The target was an ABM domain-containing protein from Acetobacter: MSEEITVVAFVKAKPGAEQQVADAMKGCVAPTRQEAGNLSYVPQKDQDDPQTFVFVERWVSRQSLNEHMETPHFKAMIASVQDLLDAPVTVHVLKPLAGV

The starting antibody Fv, numbered sequentially along each chain: VH: EVQLQESGPSLVKPSQTLSLTCSVTGDSIENQIWSWIRKFPGNKLEYMGYIYNEELKFYHPSLKSRISITRDTSKNQHYLQLSSVTTEDTATYYCANDKGDYWGEGTLVTVSA VL: DIVLTQSPATLSVTPGDSVSLSCRASQSVLEMLHWYQQKSHESPRLLIKYASERASGIPSRFSGSGSGTDFTLSINSVETEDFGMYFCQQGFGLNQTFGGGTKLEIK

Computed backbone of the complex, before any changes:
């Protein structure tokens, strides 16, 4: 049985580029949710740091995440923001701690 | 069955533009990302870039000023143009789908006066 | 650019030996690391995708492991048809790159 995963991706916009980054992240939502392996895909804004955005995602498997990162809509989002970021995107692929 | 075939001149003079065609059969090019890769003498591979459509392309930063990748969906072909070539552009040129499942046979292009 | 460093550059073995080829990335590529084989006068052939998934038609003696920055291609009991070049390639971002290759040759 495939193991569902949670993914948290941190995106830090340059000062002044926050709206452009937010718009690019939002544009990736609908096509990502059409992928068979996507269970949820929610870009979020940090309430305290206007430069910080976070994708909170659930996928049916690690394979479905790998396939997602090769889609044209993912590549288009990355291309549109690559010069607008203050740090490299960090991605955490997660599973629950034992016993919780 | 998806098949790819490179075509174009095998010899190009320095300062000219290298132009290659990738013909795709067995699937529409509109549904995938298509890449160009070259192999230098000495077995070094270089990813040159890709095209998905006119608004989504990627070019290797070292080639960005000289490279153009385009397509013609009515002919189911995509194209590589590399301008201002030198002898250091001598390589075997391949087209492939970006996932790497399908590769053309490759075409040797020699840049020589 | 993400630099992929392959080692060793050359690996000389006798058929039947088991071997491991290394690929190190200069930054994390998650599992977006693929392995190709290229024999003389042939196009590259995809062996392993996403670090550990064998591509269609690839014999089970080939396996891959790793994530993040350190990756390994293993060949269990090398056959004579396996000699040639092996390349890793990362597909994490837009700027995809290849490693410098490992030549697998007969001892």
């Amino acid at each position: 049985m495939s193991e569902e995963i949670t993914v948290v991706a941190f995106v830090k916009a340059k000062p002044g580029a926050e709206q452009q980054v937010a718009d690019a992240m939002k544009g990736c939502v609908a096509p990502t949710r059409q992928e068979a392996g996507n269970l949820s895909y929610v870009p979020q804004k940090d309430q305290d740091d206007p430069q910080t955005f976070v994708f909170v995602e659930r996928w049916v498997s690690r394979q479905s995440l790998n396939e997602h990162m090769e889609t044209p809509h993912f590549k288009a989002m990355i291309a549109s923001v690559q010069d607008l970021l203050d740090a490299p995107v960090t991605v955490h692929v997660l599973k629950p701690l034992a016993g919780v | 069955e998806v098949q790819l075939q490179e075509s174009g001149p095998s010899l190009v003079k320095p300062s000219q533009t290298l132009s290659l065609t990738c013909s795709v059969t067995g699937d529409s090019i509109e549904n995938q990302i298509w890449s160009w890769i070259r192999k230098f003498p000495g077995n070094k591979l270089e990813y040159m870039g890709y095209i998905y459509n006119e608004e989504l392309k990627f070019y290797h930063p070292s080639l960005k000023s000289r490279i153009s990748i385009t397509r013609d969906t009515s002919k189911n072909q995509h194209y590589l143009q590399l301008s201002s070539v030198t002898t250091e552009d001598t390589a075997t040129y391949y087209c492939a789908n970006d996932k790497g499942d399908y590769w053309g046979e490759g075409t040797l292009v020699t840049v020589s006066a | 650019d993400i630099v992929l460093t392959q080692s060793p550059a050359t690996l000389s073995v006798t058929p039947g030996d088991s071997v491991s080829l290394s690929c190190r990335a200069s930054q994390s590529v998650l599992e977006m690391l693929h392995w190709y084989q290229q024999k003389s006068h042939e196009s590259p052939r995809l062996l392993i995708k996403y670090a550990s998934e064998r591509a269609s038609g690839i014999p089970s003696r080939f396996s891959g492991s790793g994530s993040g920055t350190d990756f390994t291609l293993s060949i269990n009991s090398v056959e004579t048809e396996d000699f040639g070049m092996y390349f890793c390639q990362q597909g994490f971002g837009l700027n995809q790159t290849f490693g410098g290759g490992t030549k697998l040759e007969i001892k």

All structures here were modelled, and every effect on binding is a computed judgment of the predicted interface rather than a measurement.

The first trial put isoleucine in place of light Leu30 and tyrosine in place of light Glu31, both in CDR-L1, and it underperformed the starting design in silico. The isoleucine kept target Val91 but lost Met69. The tyrosine still hydrogen-bonded to target Asn66 and lay against Arg62, adding Leu65, but could not form glutamate's salt bridge with Arg62. Nearby, light Met32 lost target Asn66 and Glu70. Either mutation could have been responsible, and neither was kept.

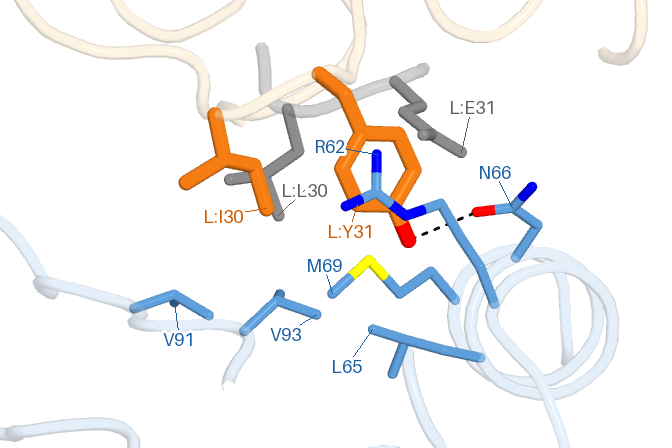
Light Leu30 to isoleucine and Glu31 to tyrosine near target Arg62, Asn66, Met69 and Val91, with old side chains gray, new ones orange and target residues blue. Here and below, any dashes link polar atoms that lie close in one sampled model; the text counts only contacts that most of the models share.

With leucine in place of both light Met32 (CDR-L1) and light Gly93 (CDR-L3), the design came out ahead in the prediction. The first leucine held on to target Asn66 and Met69 but gave up Glu70, which gained a hydrogen bond from light His34. The second reached target Phe74 and Ile78, where glycine had made no steady contact. Covering that hydrophobic patch was a plausible source of the gain, though the mutations came together. This design became the incumbent.

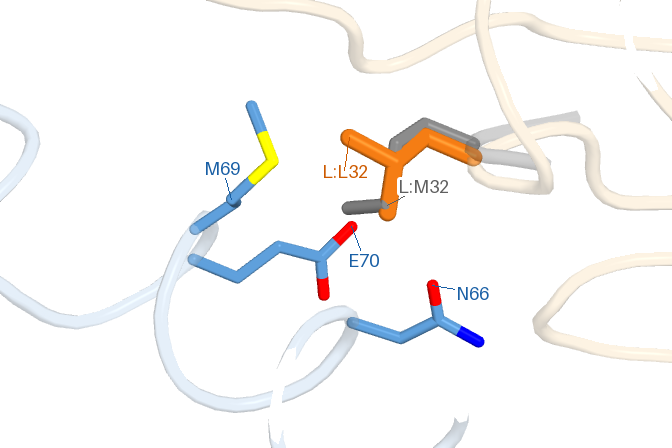
Light Met32 to leucine, with target Asn66, Met69 and Glu70.

Arginine in place of light Gly91, in CDR-L3, was superior by the score. Glycine had offered the target no stable contact, whereas the long, positive side chain formed a salt bridge with target Glu70. That pairing apparently outweighed several losses, including the hydrogen bond from light His34 to the same glutamate. The arginine was carried forward.

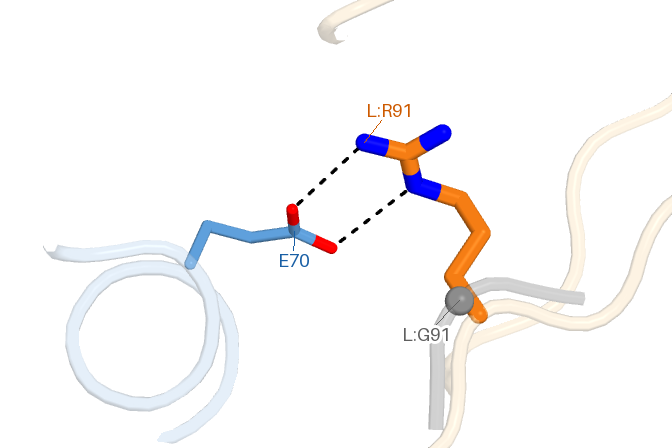
Light Gly91 to arginine, with target Glu70.

The next trial combined leucine in place of light Arg91 with valine in place of light Leu94, and it came out behind in the prediction. The leucine touched target Glu70 but could not pair with its charge. The shorter valine kept only target Ile78, losing Lys75 and Ala79. Both losses were credible causes, and the incumbent stayed.

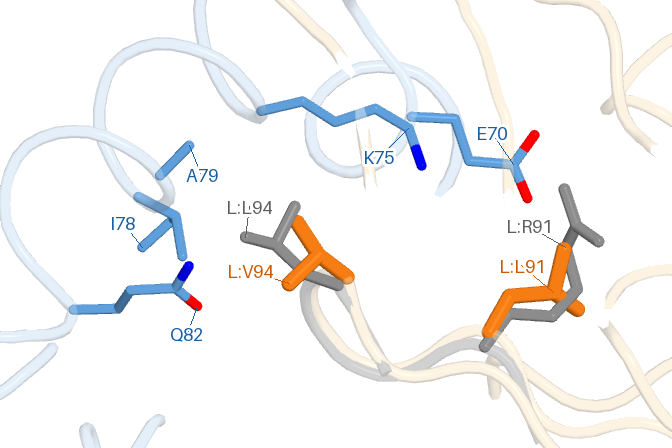
Light Arg91 to leucine and Leu94 to valine, with target Glu70, Lys75, Ile78 and Ala79.

Glutamine in place of heavy Asp98 (CDR-H3), together with methionine in place of light Leu93, finished level in silico. The glutamine removed a negative charge close to target Glu70 but only grazed that residue and Lys75. The methionine added target Met69 and Val89 to the Phe74 and Ile78 contacts, plus a backbone hydrogen bond to Lys75, while light Phe92 lost target Val91. The extra contacts brought no net gain, and both mutations were dropped.

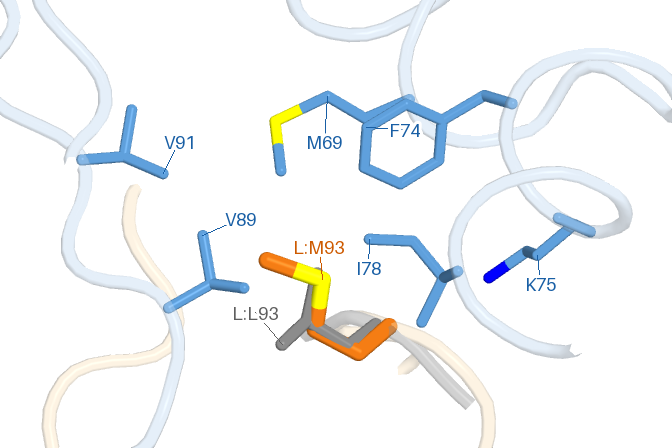
Light Leu93 to methionine, with target Met69, Phe74, Lys75, Ile78 and Val89.

Methionine in place of heavy Leu56 (CDR-H2) and phenylalanine in place of light Leu94 also tied with the incumbent. The methionine covered target Pro72 and Ala76 just as leucine had. The phenylalanine kept target Ile78 and exchanged Lys75 and Ala79 for Gln82 and Val89, which looked like an even trade. Neither was adopted.

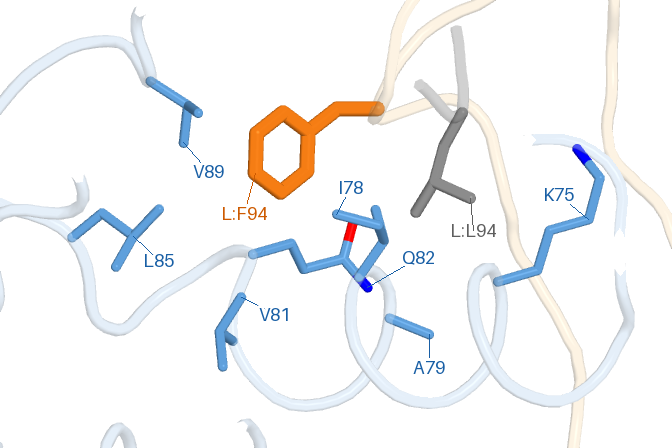
Light Leu94 to phenylalanine, with target Lys75, Ile78, Ala79, Gln82 and Val89.

Threonine in place of light Glu53, in CDR-L2, made no real difference to the score. Both side chains merely brushed target Gln63, so there was probably little to gain or lose. The glutamate stayed.

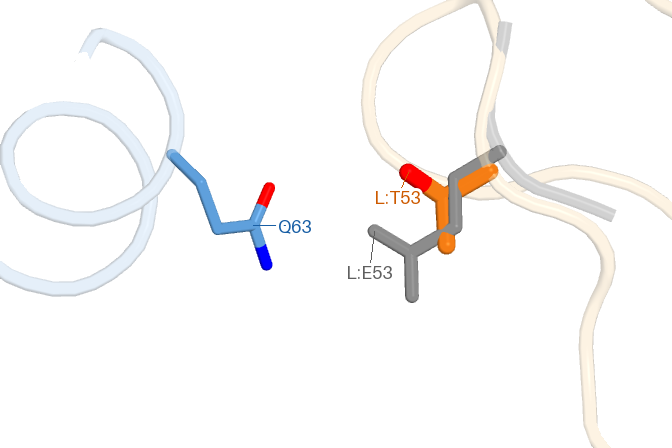
Light Glu53 to threonine, with target Gln63.

A trial with glutamine in place of light Glu31 and methionine in place of light Leu32 came out even in the prediction. Like the glutamate, the glutamine rested against target Arg62 and hydrogen-bonded to Asn66, suggesting that a neutral polar group could do this job. The methionine regained contact with target Glu70 without evident benefit, and the incumbent stood.

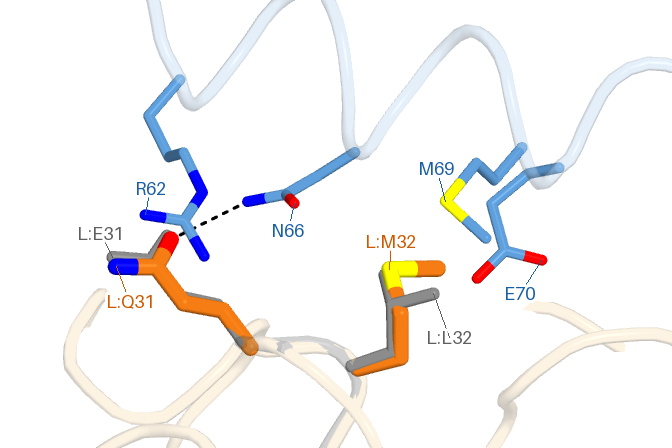
Light Glu31 to glutamine and Leu32 to methionine, with target Arg62, Asn66, Met69 and Glu70.

Asparagine in place of heavy Leu56, paired with leucine in place of light Ala55 (CDR-L2), outperformed the incumbent in silico. Heavy Leu56 had simply lain against target Pro72 and Ala76. The asparagine kept Ala76 and hydrogen-bonded to the backbone of Pro72, whose carbonyl is a natural partner for an amide donor. Elsewhere, heavy Ile33 picked up target Pro72, light Tyr50 picked up Glu67, and light Leu93 reached Val89. Light position 55 had no steady target contact before or after, though an indirect effect could not be excluded. Both mutations entered the incumbent.

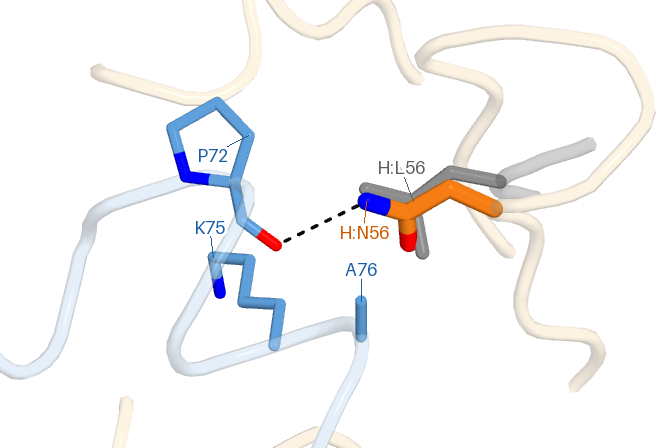
Heavy Leu56 to asparagine, with target Pro72, Lys75 and Ala76.

Glutamine in place of light Phe92, in CDR-L3, was inferior by the score. The ring had covered target Met69 and Val91, whereas the glutamine found no lasting contact, and light Leu93 lost target Val89 too. A polar amide was presumably a poor match for this nonpolar surface, so the phenylalanine remained.

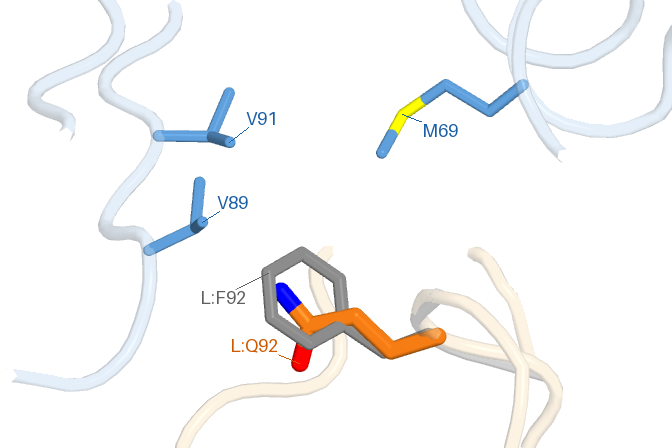
Light Phe92 to glutamine, with target Met69, Val89 and Val91.

Histidine in place of heavy Phe58 (CDR-H2) and asparagine in place of light Tyr50 (CDR-L2) left the prediction essentially unchanged. Either ring at heavy 58 only skimmed target Gln82. The asparagine kept target Asn66 but lost the tyrosine's contacts with Glu67 and Glu70, including a hydrogen bond to Glu67. The contacts did not explain why this cost nothing. The pair was not kept.

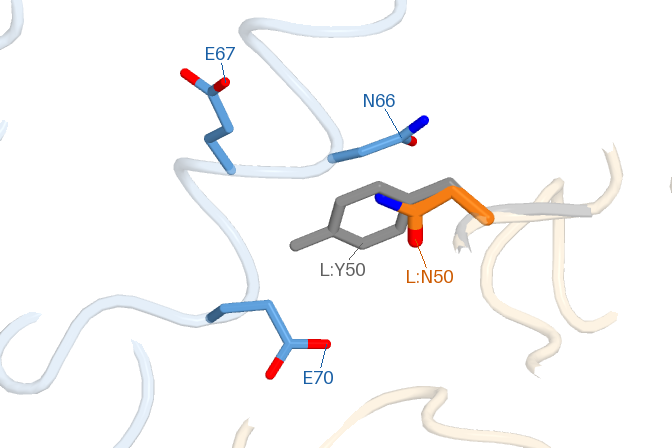
Light Tyr50 to asparagine, with target Asn66, Glu67 and Glu70.

With methionine in place of light Leu32 and tyrosine in place of light Phe92, the design performed about as well as the incumbent in silico. The methionine again added target Glu70. The tyrosine stayed on target Met69 but lost Val91, and light Leu93 lost target Val89. Keeping a ring against Met69 may have been enough, but the incumbent was unchanged.

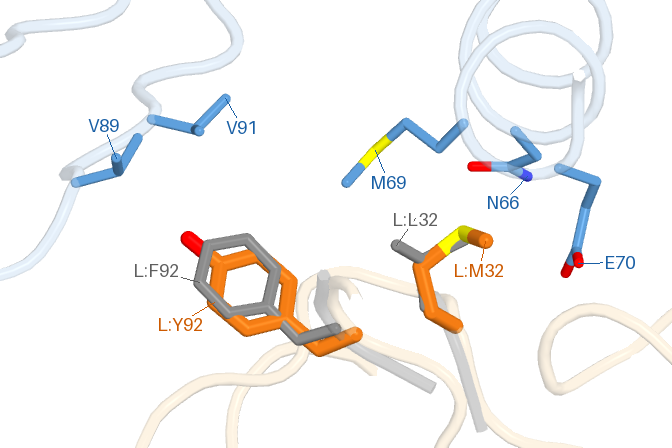
Light Leu32 to methionine and Phe92 to tyrosine, with target Asn66, Met69, Glu70 and Val91.

Threonine in place of light Glu31 drew level by the score and was not adopted. It gave up the salt bridge with target Arg62 while still touching that residue and hydrogen-bonding to Asn66. The charge therefore seemed dispensable, which made the lost salt bridge alone an unlikely explanation for the first trial.

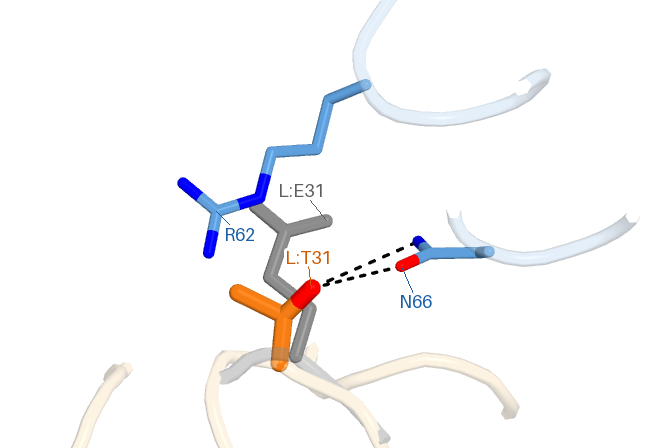
Light Glu31 to threonine, with target Arg62 and Asn66.

Histidine in place of light Tyr50 came out neither ahead nor behind in the prediction. It kept target Asn66 and Glu70 and moved its hydrogen bond from Glu67 to Glu70, while light Lys49 formed a salt bridge with target Glu67. This polar stretch appeared to accept several arrangements. The tyrosine stayed.

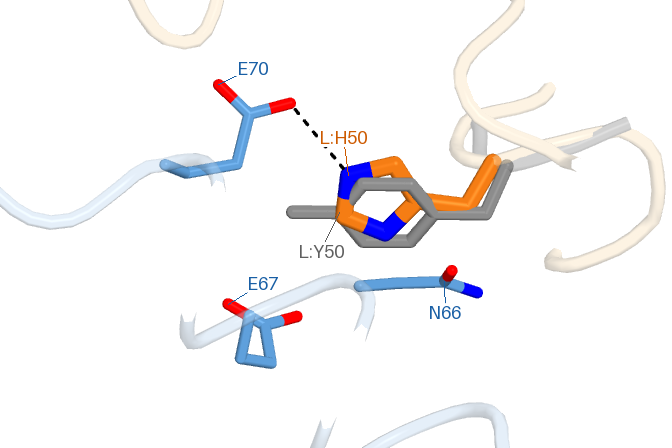
Light Tyr50 to histidine, with target Asn66, Glu67 and Glu70.

Tyrosine in place of light Phe92, this time alone, matched the incumbent in silico. It retained target Met69 and Val91 and added a hydrogen bond to the Val89 backbone. However, light Leu93 lost target Val89, and heavy Lys64 lost a salt bridge with target Asp83, possibly offsetting the new bond. The phenylalanine was retained.

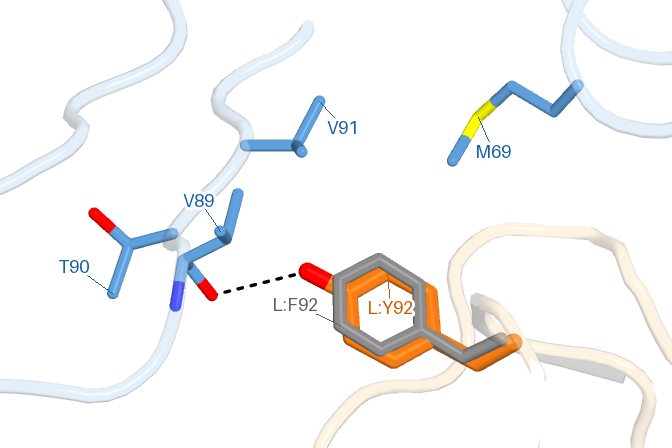
Light Phe92 to tyrosine, with target Met69, Val89 and Val91.

Valine in place of light Leu94, also on its own, was equivalent by the score and was set aside. It kept target Lys75 and Ile78 and swapped Ala79 for Gln82. Although the background had changed since the fourth trial, this pointed to the loss of light Arg91 as the likelier cause of that setback.

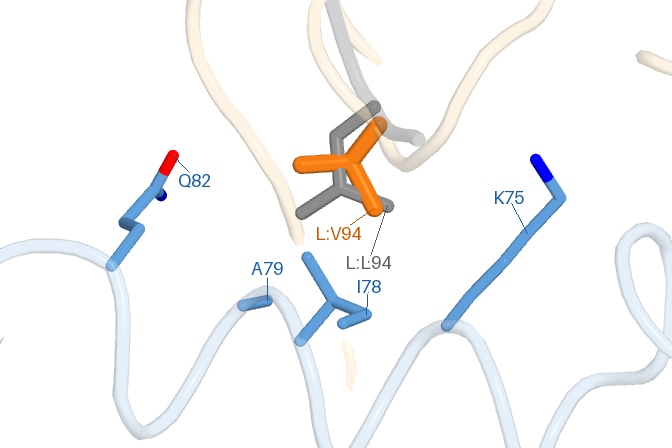
Light Leu94 to valine, with target Lys75, Ile78, Ala79 and Gln82.

Alanine in place of heavy Tyr50, in CDR-H2, held even in the prediction. The alanine lost target Lys75, but heavy Tyr52 moved from target Pro72 onto Lys75, Ala76 and Ala79, perhaps compensating. Heavy Asn56 also lost its hydrogen bond to target Pro72, so that bond did not appear essential. The incumbent stood.

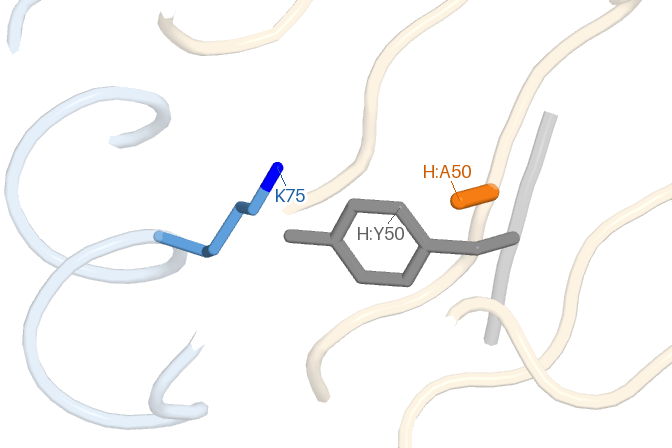
Heavy Tyr50 to alanine, with target Lys75.

The best design overall carried light Leu32, Leu55, Arg91 and Leu93 with heavy Asn56. It came out far ahead of the start in the prediction, with a confidently modelled interface: VH: EVQLQESGPSLVKPSQTLSLTCSVTGDSIENQIWSWIRKFPGNKLEYMGYIYNEENKFYHPSLKSRISITRDTSKNQHYLQLSSVTTEDTATYYCANDKGDYWGEGTLVTVSA VL: DIVLTQSPATLSVTPGDSVSLSCRASQSVLELLHWYQQKSHESPRLLIKYASERLSGIPSRFSGSGSGTDFTLSINSVETEDFGMYFCQQRFLLNQTFGGGTKLEIK

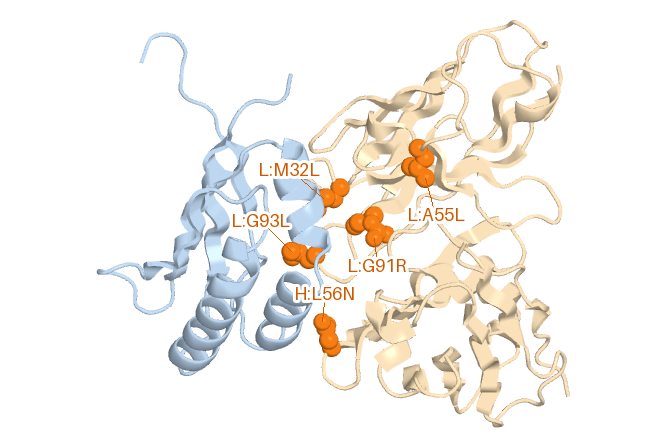
The final complex, with the target pale blue, the binder pale orange and the side chains that differ from the start as orange spheres.

For this target, the predictions favored a hydrophobic CDR-L3 with one well-placed positive charge. The best-supported features were arginine at light 91, paired with target Glu70, and an aromatic ring at light 92, over target Met69 and Val91. Leucine or methionine at light 93 suited target Phe74, Ile78 and Val89, while light 94 accepted nonpolar side chains of several sizes against Ile78. Asparagine at heavy 56, beside target Pro72, belonged to an improved pair but was never tested alone.

The polar surface around target Arg62, Asn66 and Glu67 was more permissive, accepting glutamate, glutamine or threonine at light 31 and tyrosine, histidine or asparagine at light 50. The predictions argued against giving up the charge at light 91, replacing the ring at light 92 with a polar amide, or combining isoleucine at light 30 with tyrosine at light 31.